Redesigning a nanobody against a DUF3301 protein

The target is a DUF3301 domain-containing protein from Gammaproteobacteria, possibly just one domain of it: MTLGTLFWLFVSGFVIWYWWRAKAIQDFVRTAAKAYCKKMDVMLLDDAVYLRGIWVKRDPQGQWRVWRRFLFDFTSTGEERYVGQVIMLGQRIEHMELQPHRFSDHP

The starting nanobody, numbered sequentially like the target, was: QVQLVESGGGSVQAGGSLRLSCAASGRTSSIEVMAWFRQAPGKERENVAVIFVVDDSTYYAESVKGRFTISRDNAKNTVYLQMNSLKPEDTAVYYCAATDNPDKVGFGSEDYDYWGQGTQVTVSS

Predicted starting complex, target first:
Amino acid sequence: MTLGTLFWLFVSGFVIWYWWRAKAIQDFVRTAAKAYCKKMDVMLLDDAVYLRGIWVKRDPQGQWRVWRRFLFDFTSTGEERYVGQVIMLGQRIEHMELQPHRFSDHP
Amino acid sequence: QVQLVESGGGSVQAGGSLRLSCAASGRTSSIEVMAWFRQAPGKERENVAVIFVVDDSTYYAESVKGRFTISRDNAKNTVYLQMNSLKPEDTAVYYCAATDNPDKVGFGSEDYDYWGQGTQVTVSS
Repeated sequence: MTLGTLFWLFVSGFVIWYWWRAKAIQDFVRTAAKAYCKKMDVMLLDDAVYLRGIWVKRDPQGQWRVWRRFLFDFTSTGEERYVGQVIMLGQRIEHMELQPHRFSDHP
Repeated sequence: QVQLVESGGGSVQAGGSLRLSCAASGRTSSIEVMAWFRQAPGKERENVAVIFVVDDSTYYAESVKGRFTISRDNAKNTVYLQMNSLKPEDTAVYYCAATDNPDKVGFGSEDYDYWGQGTQVTVSS
């Protein structure tokens, strides 16, 4: 078995592992964003979230963690599109917020 | 204070089904997220499924997706875990968990404030 073959096996394994972890986090973020939009009386558009940033930074415990910033679109009135965000610290929600928006006329 | 009590655990043959229940009591109106975790002998406790109370939206771990279903009965303050197509690797103590903070929740056991005592599920080959 060549050294190059071992290298490519490790690279392939890492890519698959990364994809699986990223998918799980995105699925959770989509679910959490939908629940948050329902709580805030707005509607999540496209049933989707988008990864817009990834970085490595120390958490409050001093450990290096992967941070992810997800964006999503929502509407309060049905006529306008607003943007919200979710900041993930590894596998945990660190922050969620909505862009300032109009409130719905419905009760 | 919130108290969680699991039930429905037991032994079953591979390919069988079980339904776990978790009854919540106390200040249940403050619960915003409920989840099931499991811990196999010698392993760390892992998330199985999560349900958000506001809209009953659900999340599942990849290892159980398509086989397990989490659901909730608001009138009874009870969450269920329907486990189908059980495998021997599903053998574990299953725990119900809950928190009142949906803005800081995740897959980790440290993200949940309230825990049940656990119920044993054993799947024989």

All structures and outcomes here were computed rather than measured, with each effect judged by comparing predicted interfaces.

Round 1 tried D103T + G108N, both in the nanobody's CDR3 loop. D103 only grazed target Y36, I93, E94 and M96, and G108 had no consistent contact. The pair was predicted to bind much more weakly and could not be placed reliably on the target. Such sparse contacts did not explain the loss, and the starting design remained the current lead.

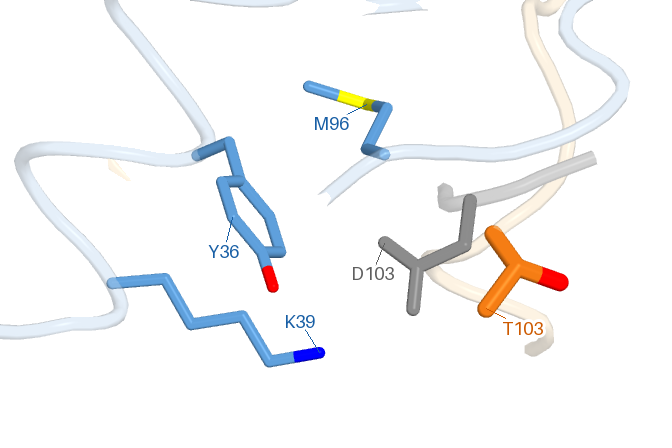
D103T near target Y36, K39 and M96, with the old side chain gray, the new one orange and target residues blue. The close-ups each come from a single predicted structure, whose polar contacts are dashed; some don't hold up in repeat predictions, and the text doesn't count them.

Round 2 made S57A + F107L. In CDR2, S57 brushed target T31 and A35. In CDR3, F107 rested against target I25, F28 and Q91, with a backbone hydrogen bond to Q91. The calculation favored this variant, which became the current lead. L107 gave up I25 but kept the rest, while A57 only brushed T31. Leucine may have supplied enough nonpolar surface with less bulk, though either change could have been responsible.

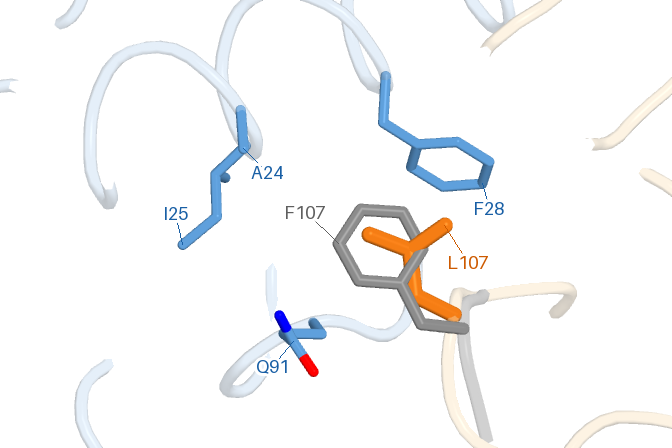
F107L beside target A24, I25, F28 and Q91.

Round 3 paired Y59Q + P102K. Y59, in CDR2, lay against A24, D27 and F28 of a target helix, while P102, in CDR3, scarcely reached target K39 and I93. Predicted binding was severely impaired, with no dependable pose. Replacing proline may have loosened the loop, and the lysine may have been repelled by K39, but the lost tyrosine could also have mattered.

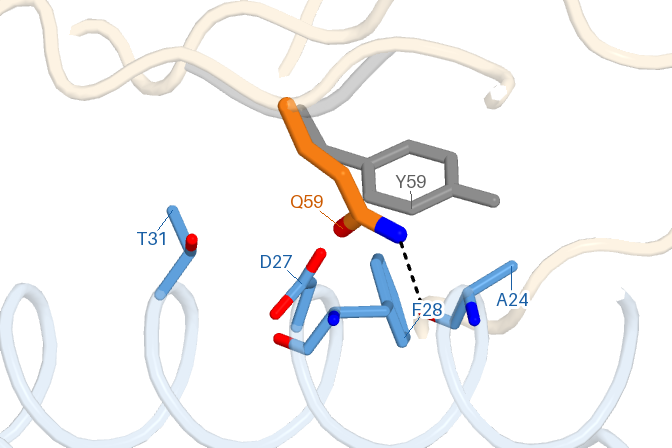
Y59Q with target A24, D27, F28 and T31.

Round 4 tested Y59L + D111Q, replacing the same tyrosine and a CDR3 aspartate that formed a salt bridge with target R92. The calculation strongly disfavored the pair and found no convincing placement. Glutamine cannot balance an arginine's charge, and leucine lacks tyrosine's flat face, so both were plausible causes.

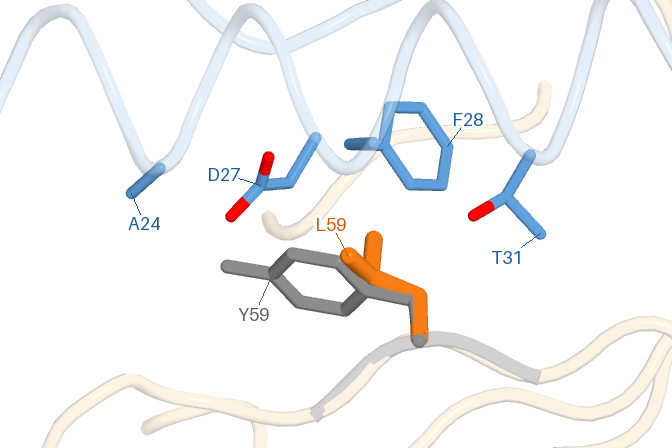
Y59L against target A24, D27, F28 and T31.

Round 5 changed neighbors in CDR3 with G106A + L107I. G106 lightly touched target F28, Q91 and R92, and L107 leaned on F28 and Q91. This variant was predicted to bind far more weakly, and its position was uncertain. Both changes restrict the backbone, by adding a methyl group or moving a branch closer to it, which may have disturbed the hydrogen bond to Q91.

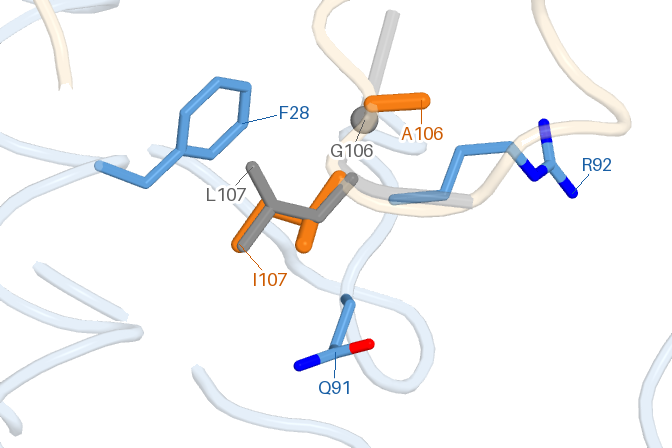
G106A + L107I near target F28, Q91 and R92.

Round 6 brought K104H + L107Y. Besides removing the leucine beside target F28, it replaced a CDR3 lysine that held target E94 through a salt bridge and a hydrogen bond to its backbone. Predicted binding fell sharply, leaving no trustworthy pose. Histidine is shorter and mostly neutral, and tyrosine may have put a hydroxyl into nonpolar surroundings. A ring alone seemed an unlikely problem, since F107 had fitted.

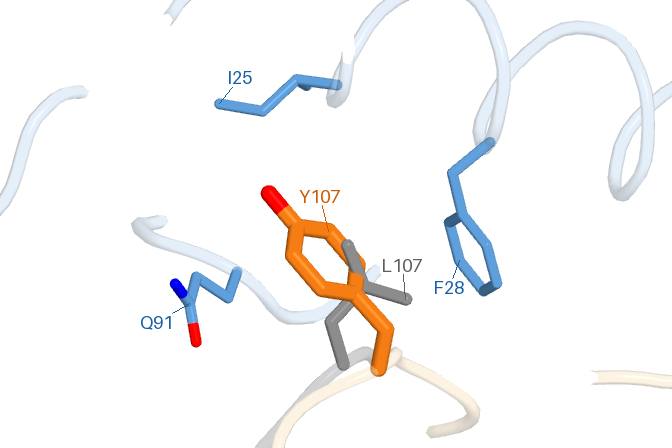
L107Y beside target I25, F28 and Q91.

Round 7 was F52I + Y59W, both in CDR2. F52 covered target F28, T31, A32 and A35, next to the patch under Y59. The pair was heavily disfavored by the calculation, which could not settle on a complex. Isoleucine may have covered too little of the helix, or tryptophan may have been too large.

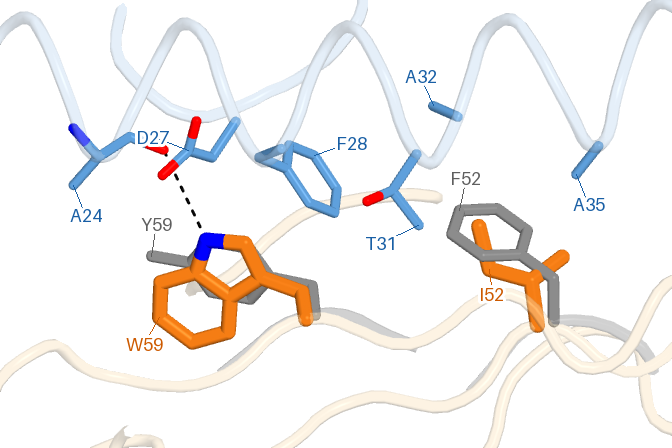
F52I + Y59W along target A24, D27, F28, T31, A32 and A35.

Round 8 combined F52L + D103M. F52 sat on that same helical patch, and in the current lead D103 touched target Y36 and formed a salt bridge with K39. Much weaker binding was predicted, without a reliable structure. The variant had given up both a broad ring and a charge pair, and their costs could not be separated.

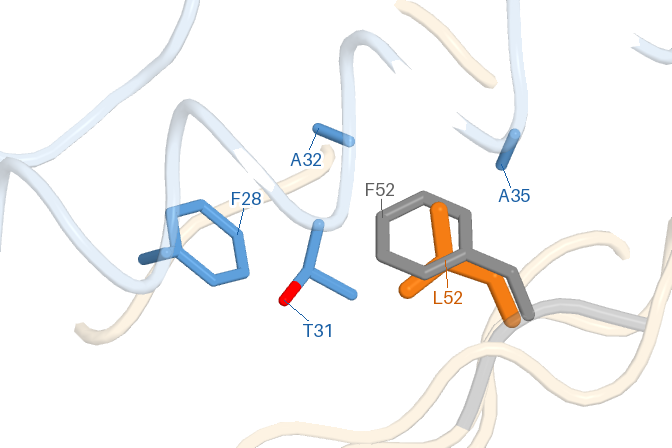
F52L facing target F28, T31, A32 and A35.

Round 9 introduced V54L + Y59K. V54, in CDR2, nestled against target A35 and K38, and Y59 against A24, D27 and F28. The changes were predicted to impair binding greatly, and no clear pose emerged. Lysine could in principle have paired with D27, but it is probably a poor substitute for a ring next to F28. The longer leucine may also have crowded the helix.

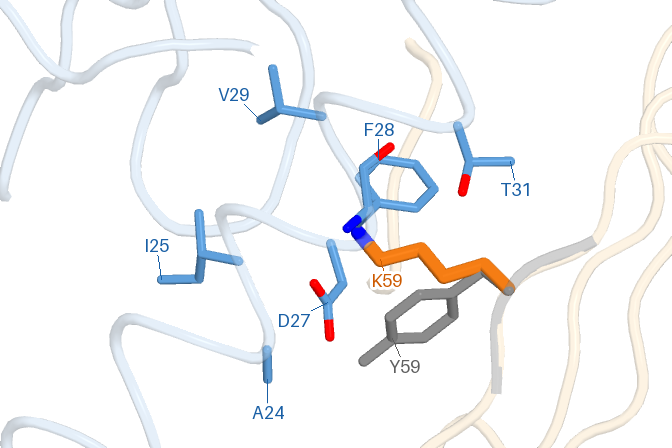
Y59K among target A24, D27, F28 and T31.

Round 10 revisited those two helix contacts with V54D + Y59L. The calculation came out firmly against them, again with no dependable placement. Any attraction between the aspartate and target K38 was apparently too little to offset the loss of nonpolar contact.

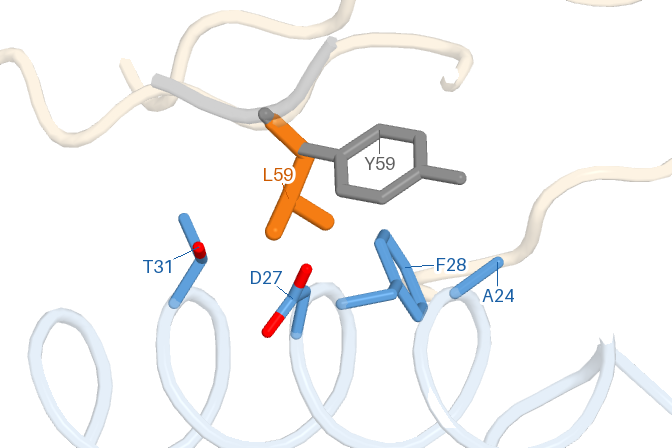
Y59L near target A24, D27, F28 and T31.

Round 11 replaced two aspartates with D55N + D103Y. D55, in CDR2, lay against target A35 and K38, and D103 met Y36 and K39. This variant was predicted to bind more tightly and became the current lead. N55 kept its contacts and added a hydrogen bond to the backbone of target K34, which an amide can donate and a charged aspartate cannot. Y103 rested on Y36 and K39, while the nanobody's E32, in CDR1, took over the salt bridge to K39. The gain may have come from either change or both.

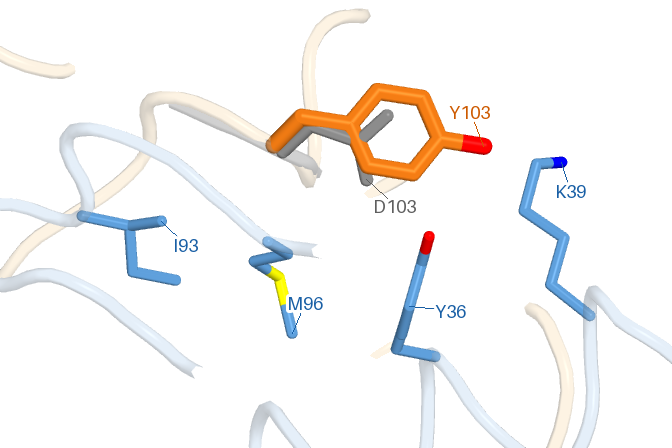
D103Y with target Y36, K39, I93 and M96.

Round 12 tried T58I + Y59Q. T58, in CDR2, made a backbone hydrogen bond to target T31, and Y59 now lay on D27, F28 and T31. The pair was predicted to bind more weakly. Q59 reached the same three residues, but I58 lost the hydrogen bond. The nanobody's V50 also lost contact with target F28, and its K65 lost a salt bridge to D27, suggesting that this edge of the interface had shifted. Since Q59 kept a pose here, it probably did not explain round 3 by itself.

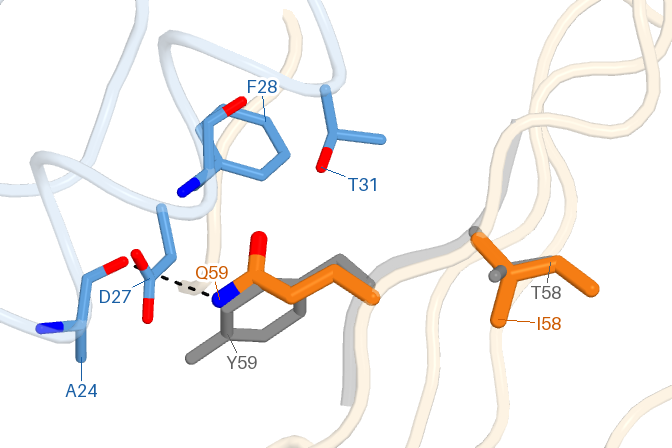
T58I + Y59Q beside target A24, D27, F28 and T31.

Round 13 made Y103M + L107M, replacing the tyrosine on target Y36 and K39 and the leucine on F28 and Q91. The calculation disfavored it. M103 traded K39 for M96, and M107 extended its reach to A24 and I25. However, N55 and K104 lost hydrogen bonds to target K34 and R92, respectively. The flexible methionines touched more residues but may have positioned the loops less well.

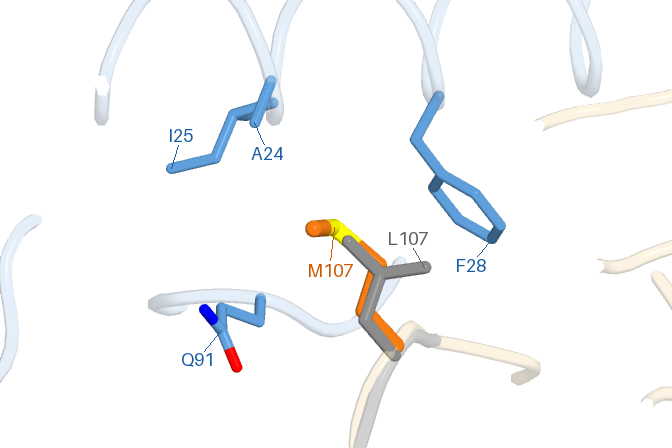
L107M near target A24, I25, F28 and Q91.

Round 14 tested F52Y + A57T. F52 spanned target F28, T31, A32 and A35, while A57 just grazed T31. These changes were predicted to impair binding. T57 settled against T31 and A35, but Y52 no longer packed against F28. That lost aromatic contact was one possible cause, and crowding by the threonine was another.

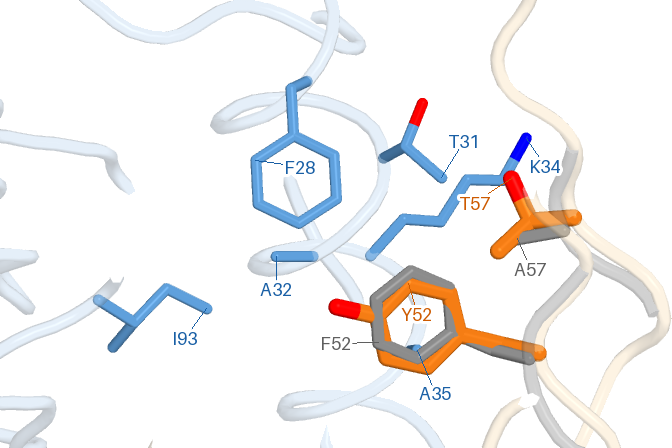
F52Y + A57T along target F28, T31, A32 and A35.

Round 15 paired T58N + G106L, altering the residue hydrogen-bonded to target T31 and the glycine close to F28, Q91 and R92. Binding was predicted to be far weaker, and the nanobody had no well-defined position. Together with round 5, this suggested little room for a side chain at 106, although neither round changed it alone.

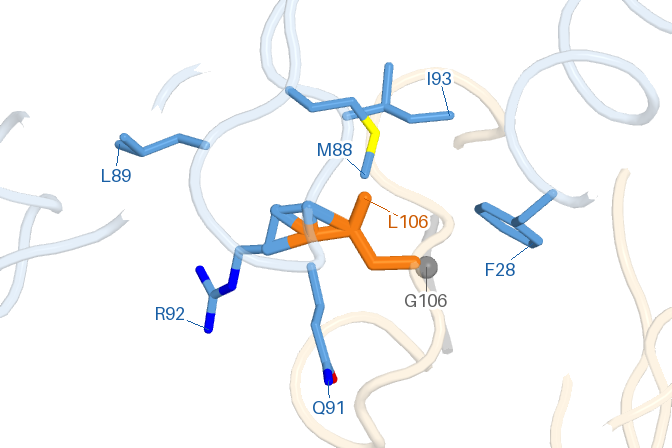
G106L among target F28, Q91, R92 and I93.

Round 16 put P102L + S109P into CDR3. P102 skimmed target I93 and M96, and S109 had no lasting contact. Predicted binding was essentially unchanged, so the current lead stayed. L102 reached target Y36, Y103 gained a hydrogen bond to K39, and P109 still made no regular contact, while N55 lost its bond to K34. These may have cancelled out. Proline at 102 appeared dispensable, so its loss alone was an unlikely explanation for round 3.

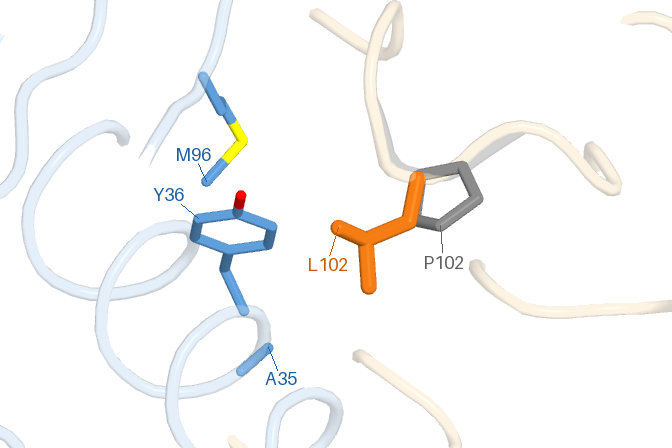
P102L near target A35, Y36 and M96.

Round 17 combined F52Y + K104Y. F52 covered its helical patch, and K104 made hydrogen bonds with target R92 and E94 as well as the E94 salt bridge. The calculation rated the variant about level with the current lead, which was kept. Y52 again lost F28, and Y104 simply lay against E94. The contacts did not explain the tie, but it suggested that neither the F28 contact nor the lysine's charge was essential, casting more suspicion on A57T in round 14.

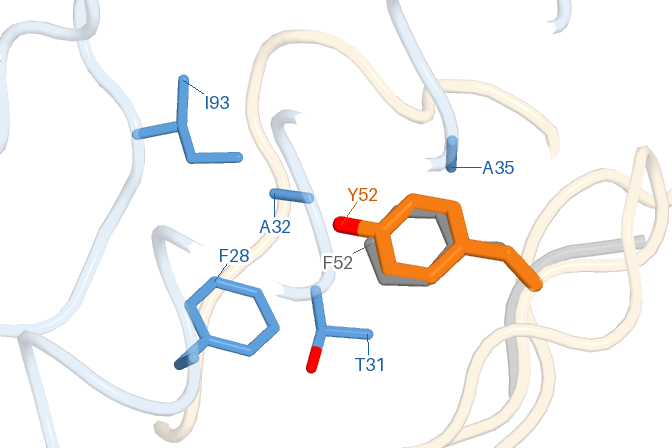
F52Y facing target F28, T31, A32 and A35.

Round 18 was F52L + Y59F, changing the two rings that flanked target F28 and T31. The pair was predicted to bind much more weakly, with no credible pose. Y59F removed only a hydroxyl, so the lost ring at 52 was the likelier cause, consistent with rounds 7 and 8 though not proven.

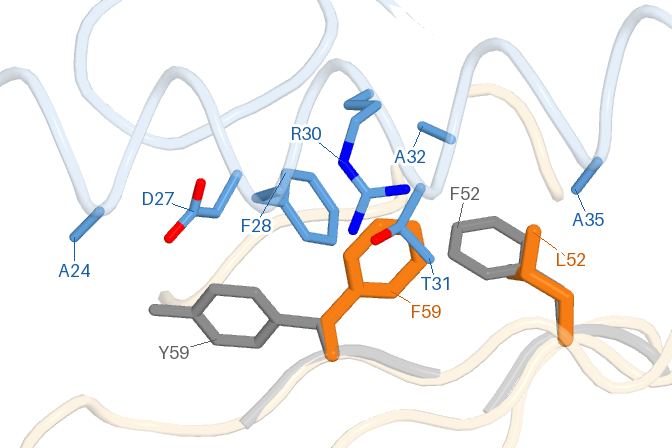
F52L + Y59F along target D27, F28, T31, A32 and A35.

The best design came from round 11 and carried D55N + S57A + D103Y + F107L. It was predicted to bind much more tightly than the start, with moderate confidence in the modelled interface: QVQLVESGGGSVQAGGSLRLSCAASGRTSSIEVMAWFRQAPGKERENVAVIFVVNDATYYAESVKGRFTISRDNAKNTVYLQMNSLKPEDTAVYYCAATDNPYKVGLGSEDYDYWGQGTQVTVSS

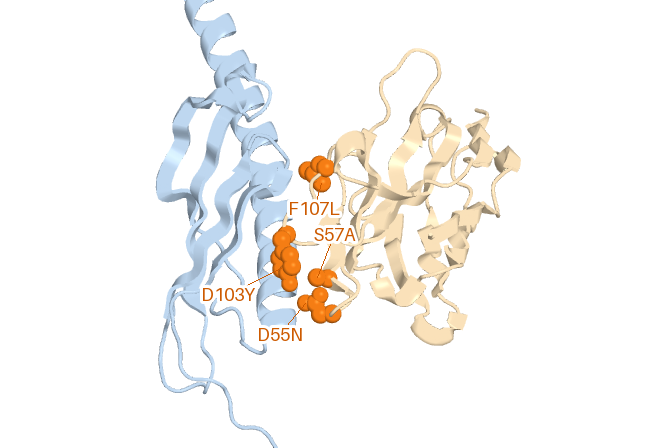
The final complex, with the target pale blue, the nanobody pale orange and side chains that differ from the start as orange spheres.

For this target, the predictions favor a binder that covers the helix from D27 to K39 and runs CDR3 along Q91 to E94. On the helix, they favor an aromatic ring at nanobody position 52, tyrosine at 59, compact V50 and V54, T58 against T31, and a small residue at 57. The best design also had an amide at 55 bonding to target K34 and a tyrosine at 103 against Y36 and K39.

In CDR3, they favor glycine at 106 and leucine at 107, with the backbones of V105 and L107 bonded to target I93 and Q91. Salt bridges from nanobody E32, E62, K65, K104 and D111 met target K39, K23, D27, E94 and R92, respectively, though K104 looked replaceable by tyrosine. The calculations argue against aliphatic residues at 52, replacing Y59, adding a side chain at 106, and putting isoleucine, tyrosine or methionine at 107. Because every change was tested with a partner, these preferences remain inferences.